The target was a winged helix-turn-helix transcriptional regulator from Actinomycetes.

Target sequence: MESVQGVEVDAVHRRVWRDGEEVRLSRKEFDLLHALIRRPGVIVTRDELMREVWQTTFWTSGKTIDVHLGWLRRKLGDDTRNPTLITTVRGQGLRFETGAAPRRPGVSPGTSPQSRAS

Starting minibinder sequence: SERAARYRARMAELIRMMDSIADTVAELIGNPEYADTVDALPEIYYGLEDEHRETYEKLMEELQ

Predicted complex (target, then binder):
């Protein structure tokens, strides 16, 4: 069972929850989500997604992935304009975000509770 | 062959229809006034995807 940012996926029974509420996905939407969330923080290329989800590399412009992503984001409550769950990395692919930046500018040995002088 | 040409023509037509739907969704998905339209399109799109794949398989059989 994958669990990232309140999204839970049971791949055996093909079931998905967002913050405890079950979400109905189409077969392709589920397969797209699963391909991303099983590798959190990793960029999955469009070619990889076409092979894994559609089992082809047919020559449509990649609009197939983008249209399913749009529906998937809507069903998960992810904001299409400022997504926090699934991001598009221009020229590379898609990524399911872990919810924690790899390097956070505000996280250092003096995080906000530290008040040595402030 | 004539059958292969017909399969290729149908595949091209299916791609055009799929692309038109994808463009419509990209335009409307963030607009709540069109939520019913956006939510009605997946079933149509999935049917076109299935027909495209099936037509491709028939084309490949024809070309053997």
């Amino acid at each position: 069972m994958e669990s990232v940012q309140g999204v839970e996926v049971d791949a055996v029974h093909r079931r998905v929850w967002r913050d405890g509420e079950e979400v109905r996905l189409s077969r392709k939407e589920f397969d797209l989500l699963h391909a991303l969330i099983r590798r959190p923080g990793v960029i999955v290329t469009r070619d990889e997604l076409m092979r894994e989800v559609w089992q082809t590399t047919f020559w449509t412009s990649g609009k197939t992935i983008d249209v399913h992503l749009g529906w998937l984001r809507r069903k998960l409550g992810d904001d299409t304009r400022n997504p926090t769950l699934i991001t598009t990395v221009r020229g590379q692919g898609l990524r399911f975000e872990t919810g924690a930046a790899p390097r956070r500018p505000g996280v250092s040995p003096g995080t906000s509770p530290q008040s040595r002088a402030s | 062959s004539e059958r292969a040409a017909r399969y290729r023509a149908r595949m091209a037509e299916l791609i055009r229809m799929m692309d038109s739907i994808a463009d419509t969704v990209a335009e409307l998905i963030g607009n709540p006034e069109y939520a019913d339209t956006v939510d009605a399109l997946p079933e149509i799109y999935y049917g076109l995807e299935d027909e495209h794949r099936e037509t491709y398989e028939k084309l490949m059989e024809e070309l053997q």

All structures and binding outcomes here were computed, and none was measured.

## Step 1: Ala26→Leu and Ile29→Phe

In the binder's first helix, Ala26 had no steady target contact, while Ile29 rested on target Gly70, Trp71 and Arg74. In the model, the edits appeared to leave the binder better at binding, and this variant became the working design. Leu26 reached target Lys63, Asp66 and Val67, and Phe29 added Val67 to its predecessor's partners. The larger side chains probably covered this target helix more fully, though their contributions could not be separated.

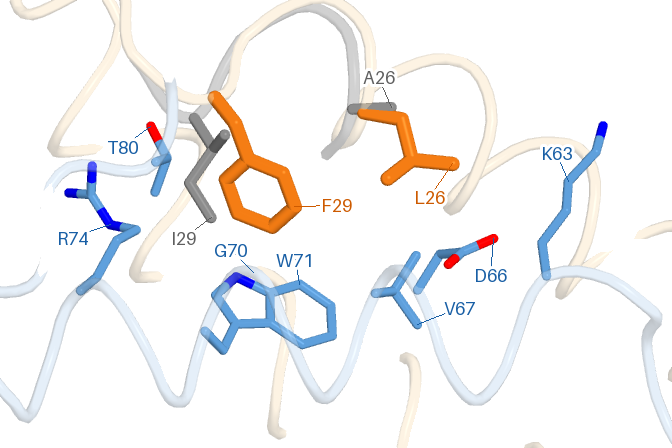
Ala26→Leu and Ile29→Phe, with old side chains in gray, new ones in orange, and target residues including Lys63, Val67 and Trp71 in blue. Here and below, any dashes link polar atoms that lie close in one sampled model; the text goes by what most predictions agree on, which may be fewer bonds.

## Step 2: Val25→Ile and Pro42→Arg

Binder Val25, in the first helix, and Pro42, in the second, both lay against target Trp71. With the edits in place, predicted binding fell sharply, and neither was kept. Ile25 only grazed target Val67 and Trp71. Arg42 still met Trp71 but sat near target Lys75, so charge repulsion may have compounded a poorer fit.

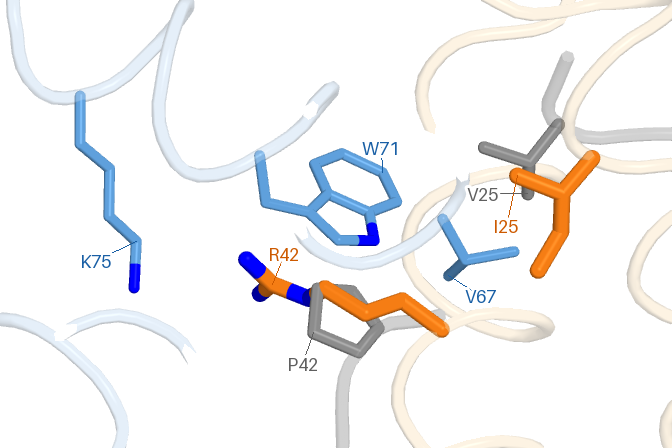
Val25→Ile and Pro42→Arg beside target Val67, Trp71 and Lys75.

## Step 3: Leu26→Phe and Glu49→Gln

Binder Leu26 touched target Lys63, Asp66 and Val67, while Glu49, in the binder's second helix, hydrogen-bonded to target Trp54, Thr64 and His68. Carrying these edits, the binder was severely impaired in predicted binding relative to the working design, and it was discarded. It could not be placed reliably on the target, leaving no contacts to explain the loss.

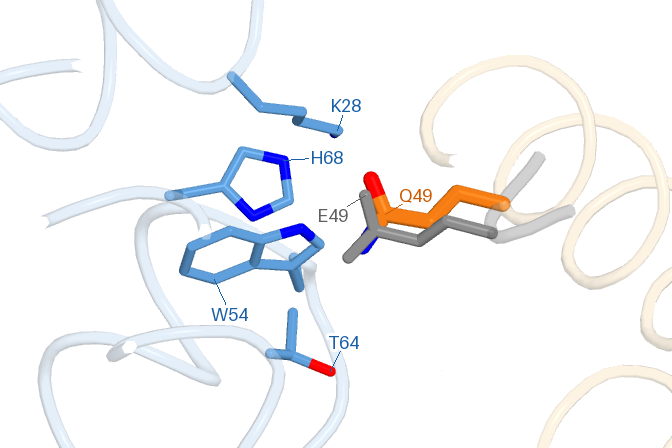
Glu49→Gln among target Lys28, Trp54, Thr64 and His68.

## Step 4: Gly30→Asp and Arg53→Gln

Gly30, in the binder's loop, made a backbone hydrogen bond to target Thr80. Arg53, in its second helix, bonded to the backbone of target Trp54 and lay near target Lys28. The variant was predicted to bind about as well as the working design, which was retained. Asp30 bonded to Thr80 and touched target Arg81, while Gln53 made no steady contact. Relief from repulsion with Lys28 may have offset the lost bond.

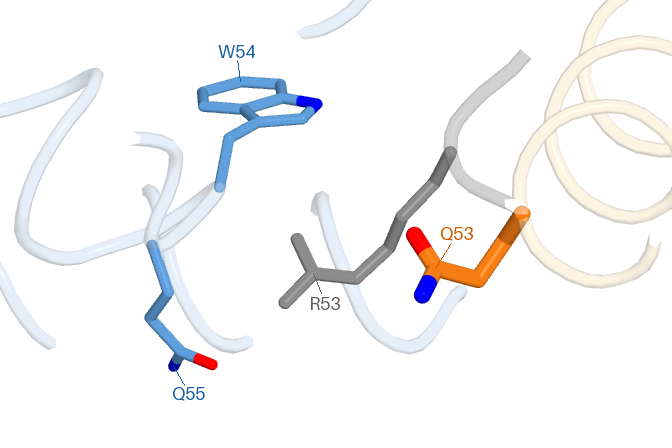
Arg53→Gln near target Trp54 and Gln55.

## Step 5: Val25→Tyr and His52→Thr

Binder Val25 touched target Trp71, and His52, in the binder's second helix, touched target Phe58 and Thr60. The edits lowered predicted affinity and were dropped. Tyr25 covered target Val67, Gly70 and Trp71, but binder Phe29 lost target Gly70, Trp71 and Arg74, suggesting that the rings competed for one surface. Thr52 merely brushed target Trp59.

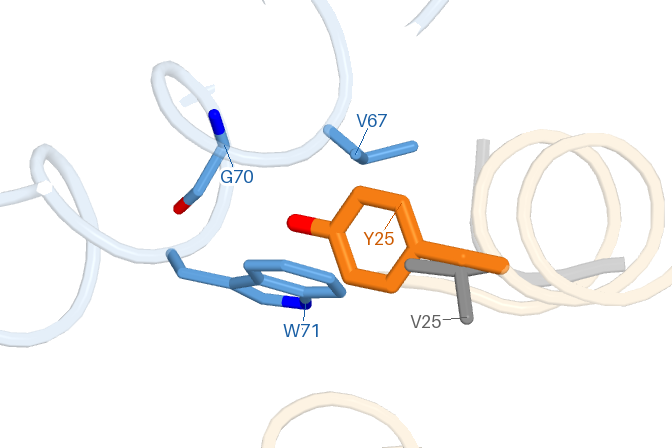
Val25→Tyr beside target Val67, Gly70 and Trp71.

## Step 6: Asp39→Ser and Tyr46→Phe

In the binder's second helix, Asp39 formed a salt bridge with target Arg74. Tyr46 hydrogen-bonded to target Glu29 and touched Ser26, His68 and Trp71. The edits appeared to leave the modelled binder far worse at binding and were rejected. Ser39 had no steady partner, and Phe46 touched only target Lys28 and His68. Losing the salt bridge, the hydroxyl's bond or both could account for the drop.

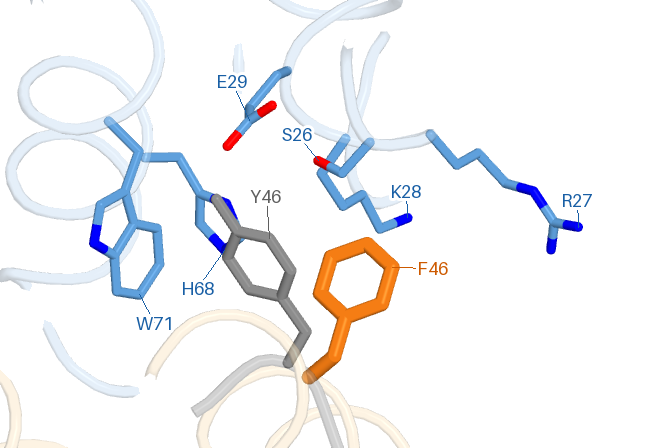
Tyr46→Phe with target Ser26, Lys28, Glu29, His68 and Trp71.

## Step 7: Leu26→Phe and Tyr56→Ile

Binder Leu26 lay on target Lys63, Asp66 and Val67, and Tyr56, late in the binder's second helix, lay on target Phe58. With the edits in place, computed binding fell steeply, so the working design stood. Phe26 kept the same partners and Ile56 added target Trp59, although binder His52 lost Phe58. These contacts did not explain so large a fall.

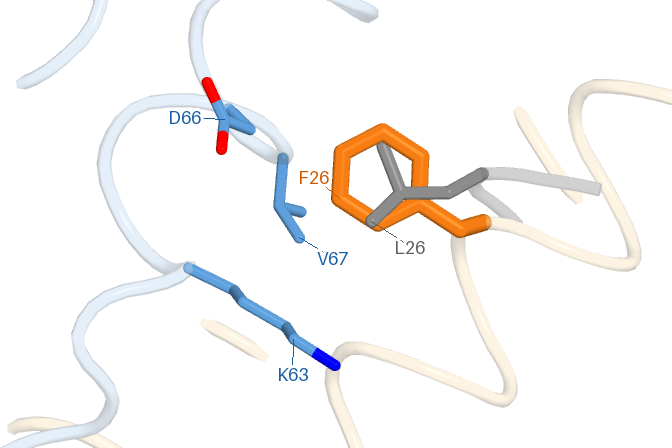
Leu26→Phe against target Lys63, Asp66 and Val67.

## Step 8: Gly30→Asp and Tyr46→Asp

Binder Gly30 bonded to target Thr80, while Tyr46 contacted target Ser26, Glu29, His68 and Trp71. Carrying both aspartates, the binder was improved in predicted binding and became the working design. Asp46 touched target Lys28 and hydrogen-bonded to His68, which lost its bond to binder Glu49. Asp30 only skimmed target Thr80 and Arg81. A small acid plausibly suited the basic patch around Lys28, though neither edit was tested alone.

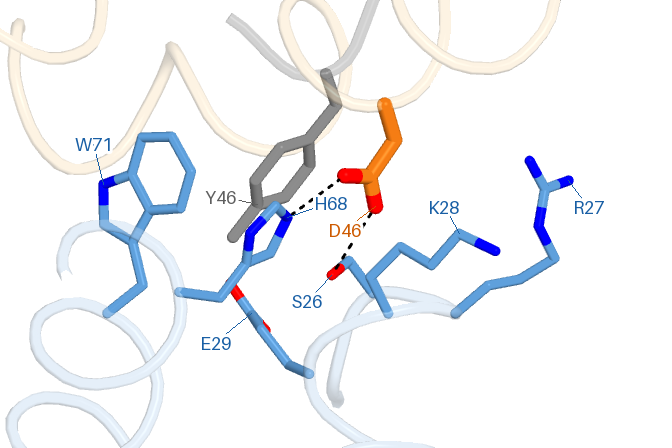
Tyr46→Asp with target Ser26, Arg27, Lys28, Glu29 and His68.

## Step 9: Asp46→Trp and Glu49→Trp

Binder Asp46 engaged target Lys28 and His68, and Glu49 bonded to target Trp54 and Thr64. The variant was predicted to be a far worse binder than the working design and was set aside. No dependable bound structure emerged, so crowding by the large rings and loss of negative charge remained conjectures.

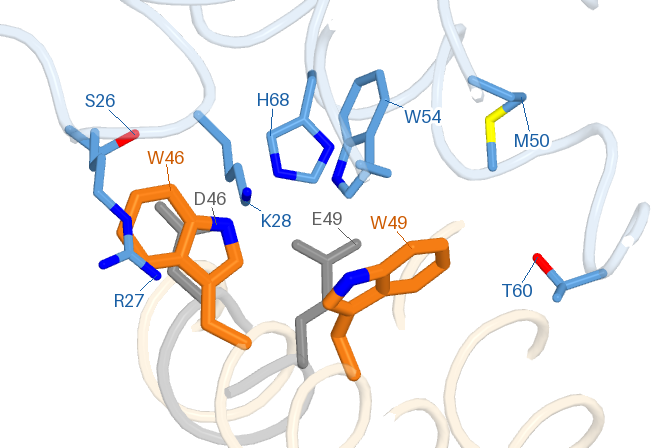
Asp46→Trp and Glu49→Trp near target Lys28, Trp54, Thr60 and His68.

## Step 10: Asp30→Ser and Tyr45→His

Binder Asp30 lightly touched target Thr80 and Arg81, whereas Tyr45, in the binder's second helix, spanned target Thr64, Val67, His68 and Trp71. The edits greatly lowered predicted affinity and were not kept. Ser30 had no steady contact, and His45 retained only Trp71. The smaller, more polar ring probably covered too little surface, although the loop edit may have contributed.

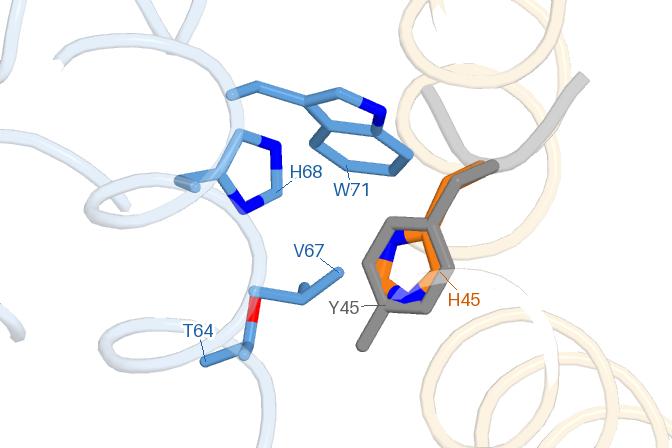
Tyr45→His beside target Thr64, Val67, His68 and Trp71.

## Step 11: Met18→Leu and His52→Ala

Neither Met18, in the binder's first helix, nor His52, in its second, had a steady target contact at this stage. In the model, the edits appeared to make the binder better at binding, and both entered the working design. Leu18 met target Thr60, while binder Ala52, Met11 and Ile15 all gained target Trp59. Together the edits may have let nonpolar side chains settle around that target loop.

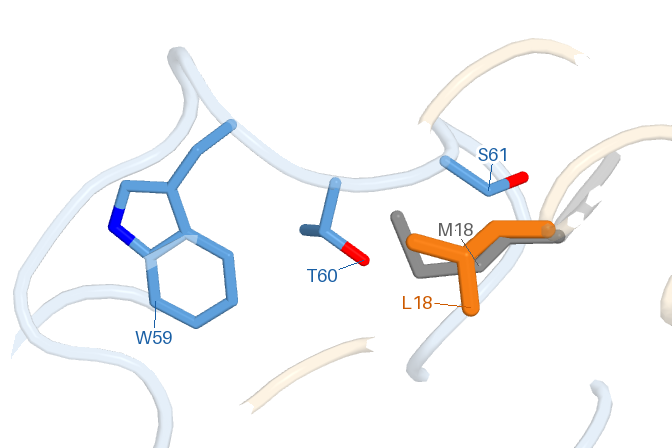
Met18→Leu near target Trp59, Thr60 and Ser61.

## Step 12: Asp46→Lys and Glu49→His

Binder Asp46 now bonded to target Ser26, His68 and the backbone of Arg27 and Lys28. Binder Glu49 formed a salt bridge with target Lys28 and hydrogen bonds with Trp54, Thr60 and Thr64. With the edits in place, predicted binding fell sharply, and both were dropped. Lys46 found no steady partner, and His49 kept only target Trp59 and Thr60. The dismantled polar network was the likely cause.

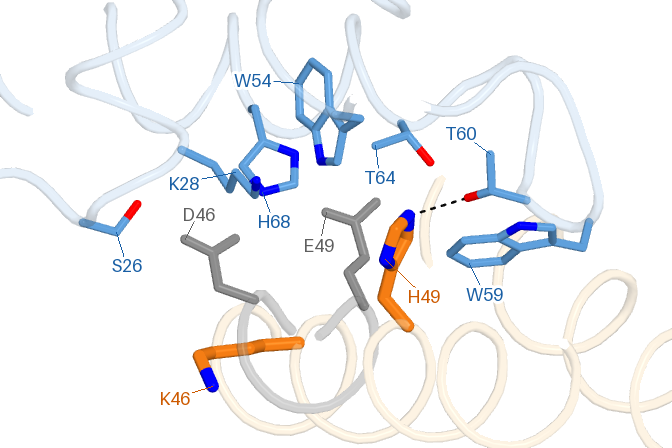
Asp46→Lys and Glu49→His among target Ser26, Lys28, Trp54, Trp59, Thr60 and His68.

## Step 13: Leu26→Phe and Asp46→Gly

Binder Leu26 touched target Lys63 and Asp66, and Asp46 bonded to target Ser26, Arg27, Lys28 and His68. Carrying the edits, the binder was impaired in predicted binding, and the working design stayed. Phe26 added target Val67, but binder Ala22 and Phe29 lost it, and Gly46 scarcely reached Lys28 and His68. Both shifted packing and missing hydrogen bonds may have mattered.

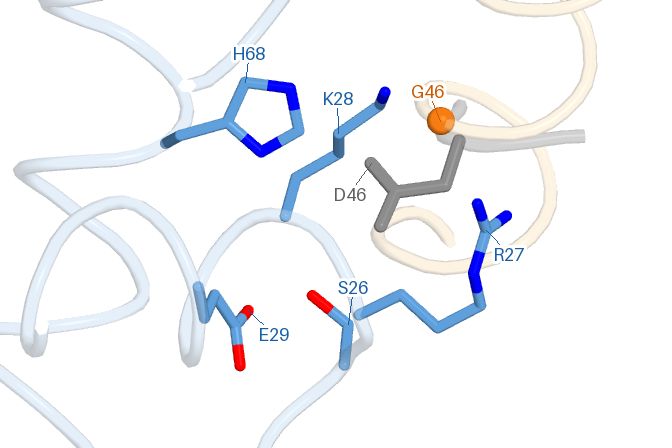
Asp46→Gly beside target Ser26, Arg27, Lys28 and His68.

## Step 14: Phe29→Ile and Pro42→Gly

Binder Phe29 covered target Val67, Gly70, Trp71 and Arg74, and Pro42 touched target Glu29 and Trp71. The variant was predicted to be about as good a binder as the working design and did not replace it. Ile29 lost Val67 and a backbone bond to Arg74, and Gly42 only grazed Trp71. New hydrogen bonds from binder Asp30 and Tyr45 to target Thr80 and Thr64, respectively, may have compensated.

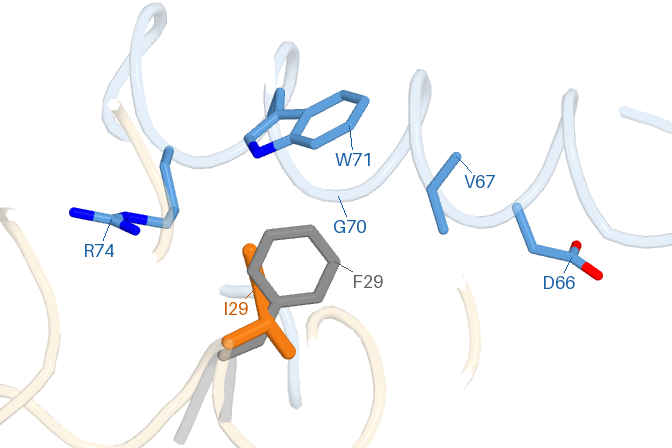
Phe29→Ile against target Val67, Gly70, Trp71 and Arg74.

## Step 15: Asp46→Leu and Glu49→Arg

Binder Asp46 and Glu49 shared target Lys28 and bonded to nearby target residues, including His68 and Thr64. The edits lowered predicted affinity substantially and were rejected. Leu46 touched Lys28 and His68 without bonding, and Arg49 touched only target Trp54. Neither side chain can accept hydrogen bonds as a carboxylate does, which probably explained the loss.

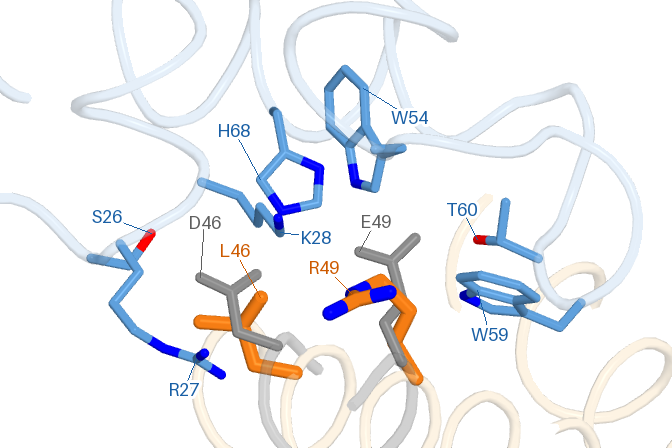
Asp46→Leu and Glu49→Arg with target Lys28, Trp54, Thr60 and His68.

## Step 16: Met11→Tyr and Tyr45→Ser

Met11, in the binder's first helix, rested on target Trp59, and binder Tyr45 on target Val67, His68 and Trp71. The edits appeared to leave the modelled binder worse at binding and were not kept. Tyr11 made only glancing contact with target Phe58 and Trp59, and Ser45 retained just Trp71. As with histidine, reduced coverage at position 45 was a plausible contributor.

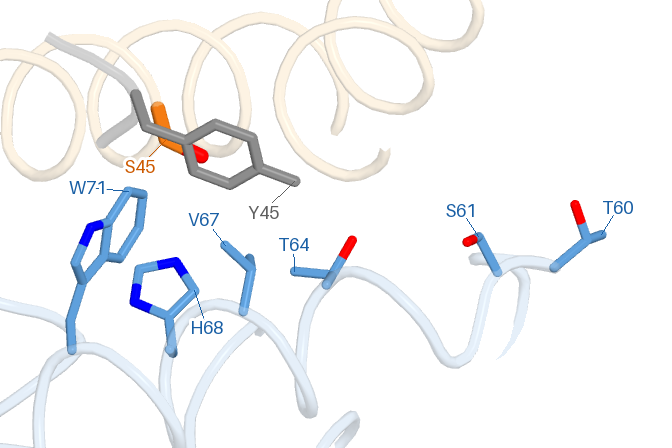
Tyr45→Ser near target Thr64, Val67, His68 and Trp71.

## What the target wants from a binder

The best design came from step 11 and was predicted to bind far better than the start. It carried Met18→Leu, Ala26→Leu, Ile29→Phe, Gly30→Asp, Tyr46→Asp and His52→Ala.

Final sequence: SERAARYRARMAELIRMLDSIADTVLELFDNPEYADTVDALPEIYDGLEDEARETYEKLMEELQ

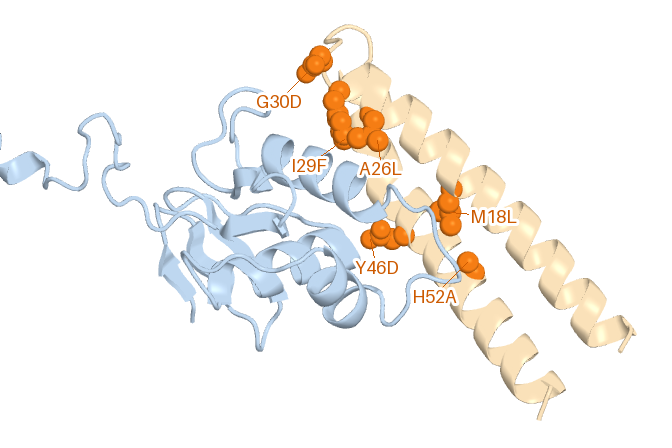
The final complex, with the target in pale blue, the binder in pale orange, and side chains that differ from the start as orange spheres.

Because edits came in pairs, preferences at single positions remained inferences. The predictions favored acids at binder positions 46 and 49, bonding around target Lys28 and His68, and retention of binder Asp39 opposite target Arg74. Over target Lys63 to Arg74, they favored a binder face with valine at 25, leucine at 26, tyrosine at 45 and a sizeable nonpolar residue, phenylalanine or isoleucine, at 29. Binder Leu18 and Ala52 together suited the target loop at Trp59 and Thr60.

The predictions disfavored variants that replaced those acids with neutral or basic residues, put aromatic rings at binder position 25 or 26, shrank binder Tyr45, or placed arginine at binder position 42, near target Lys75.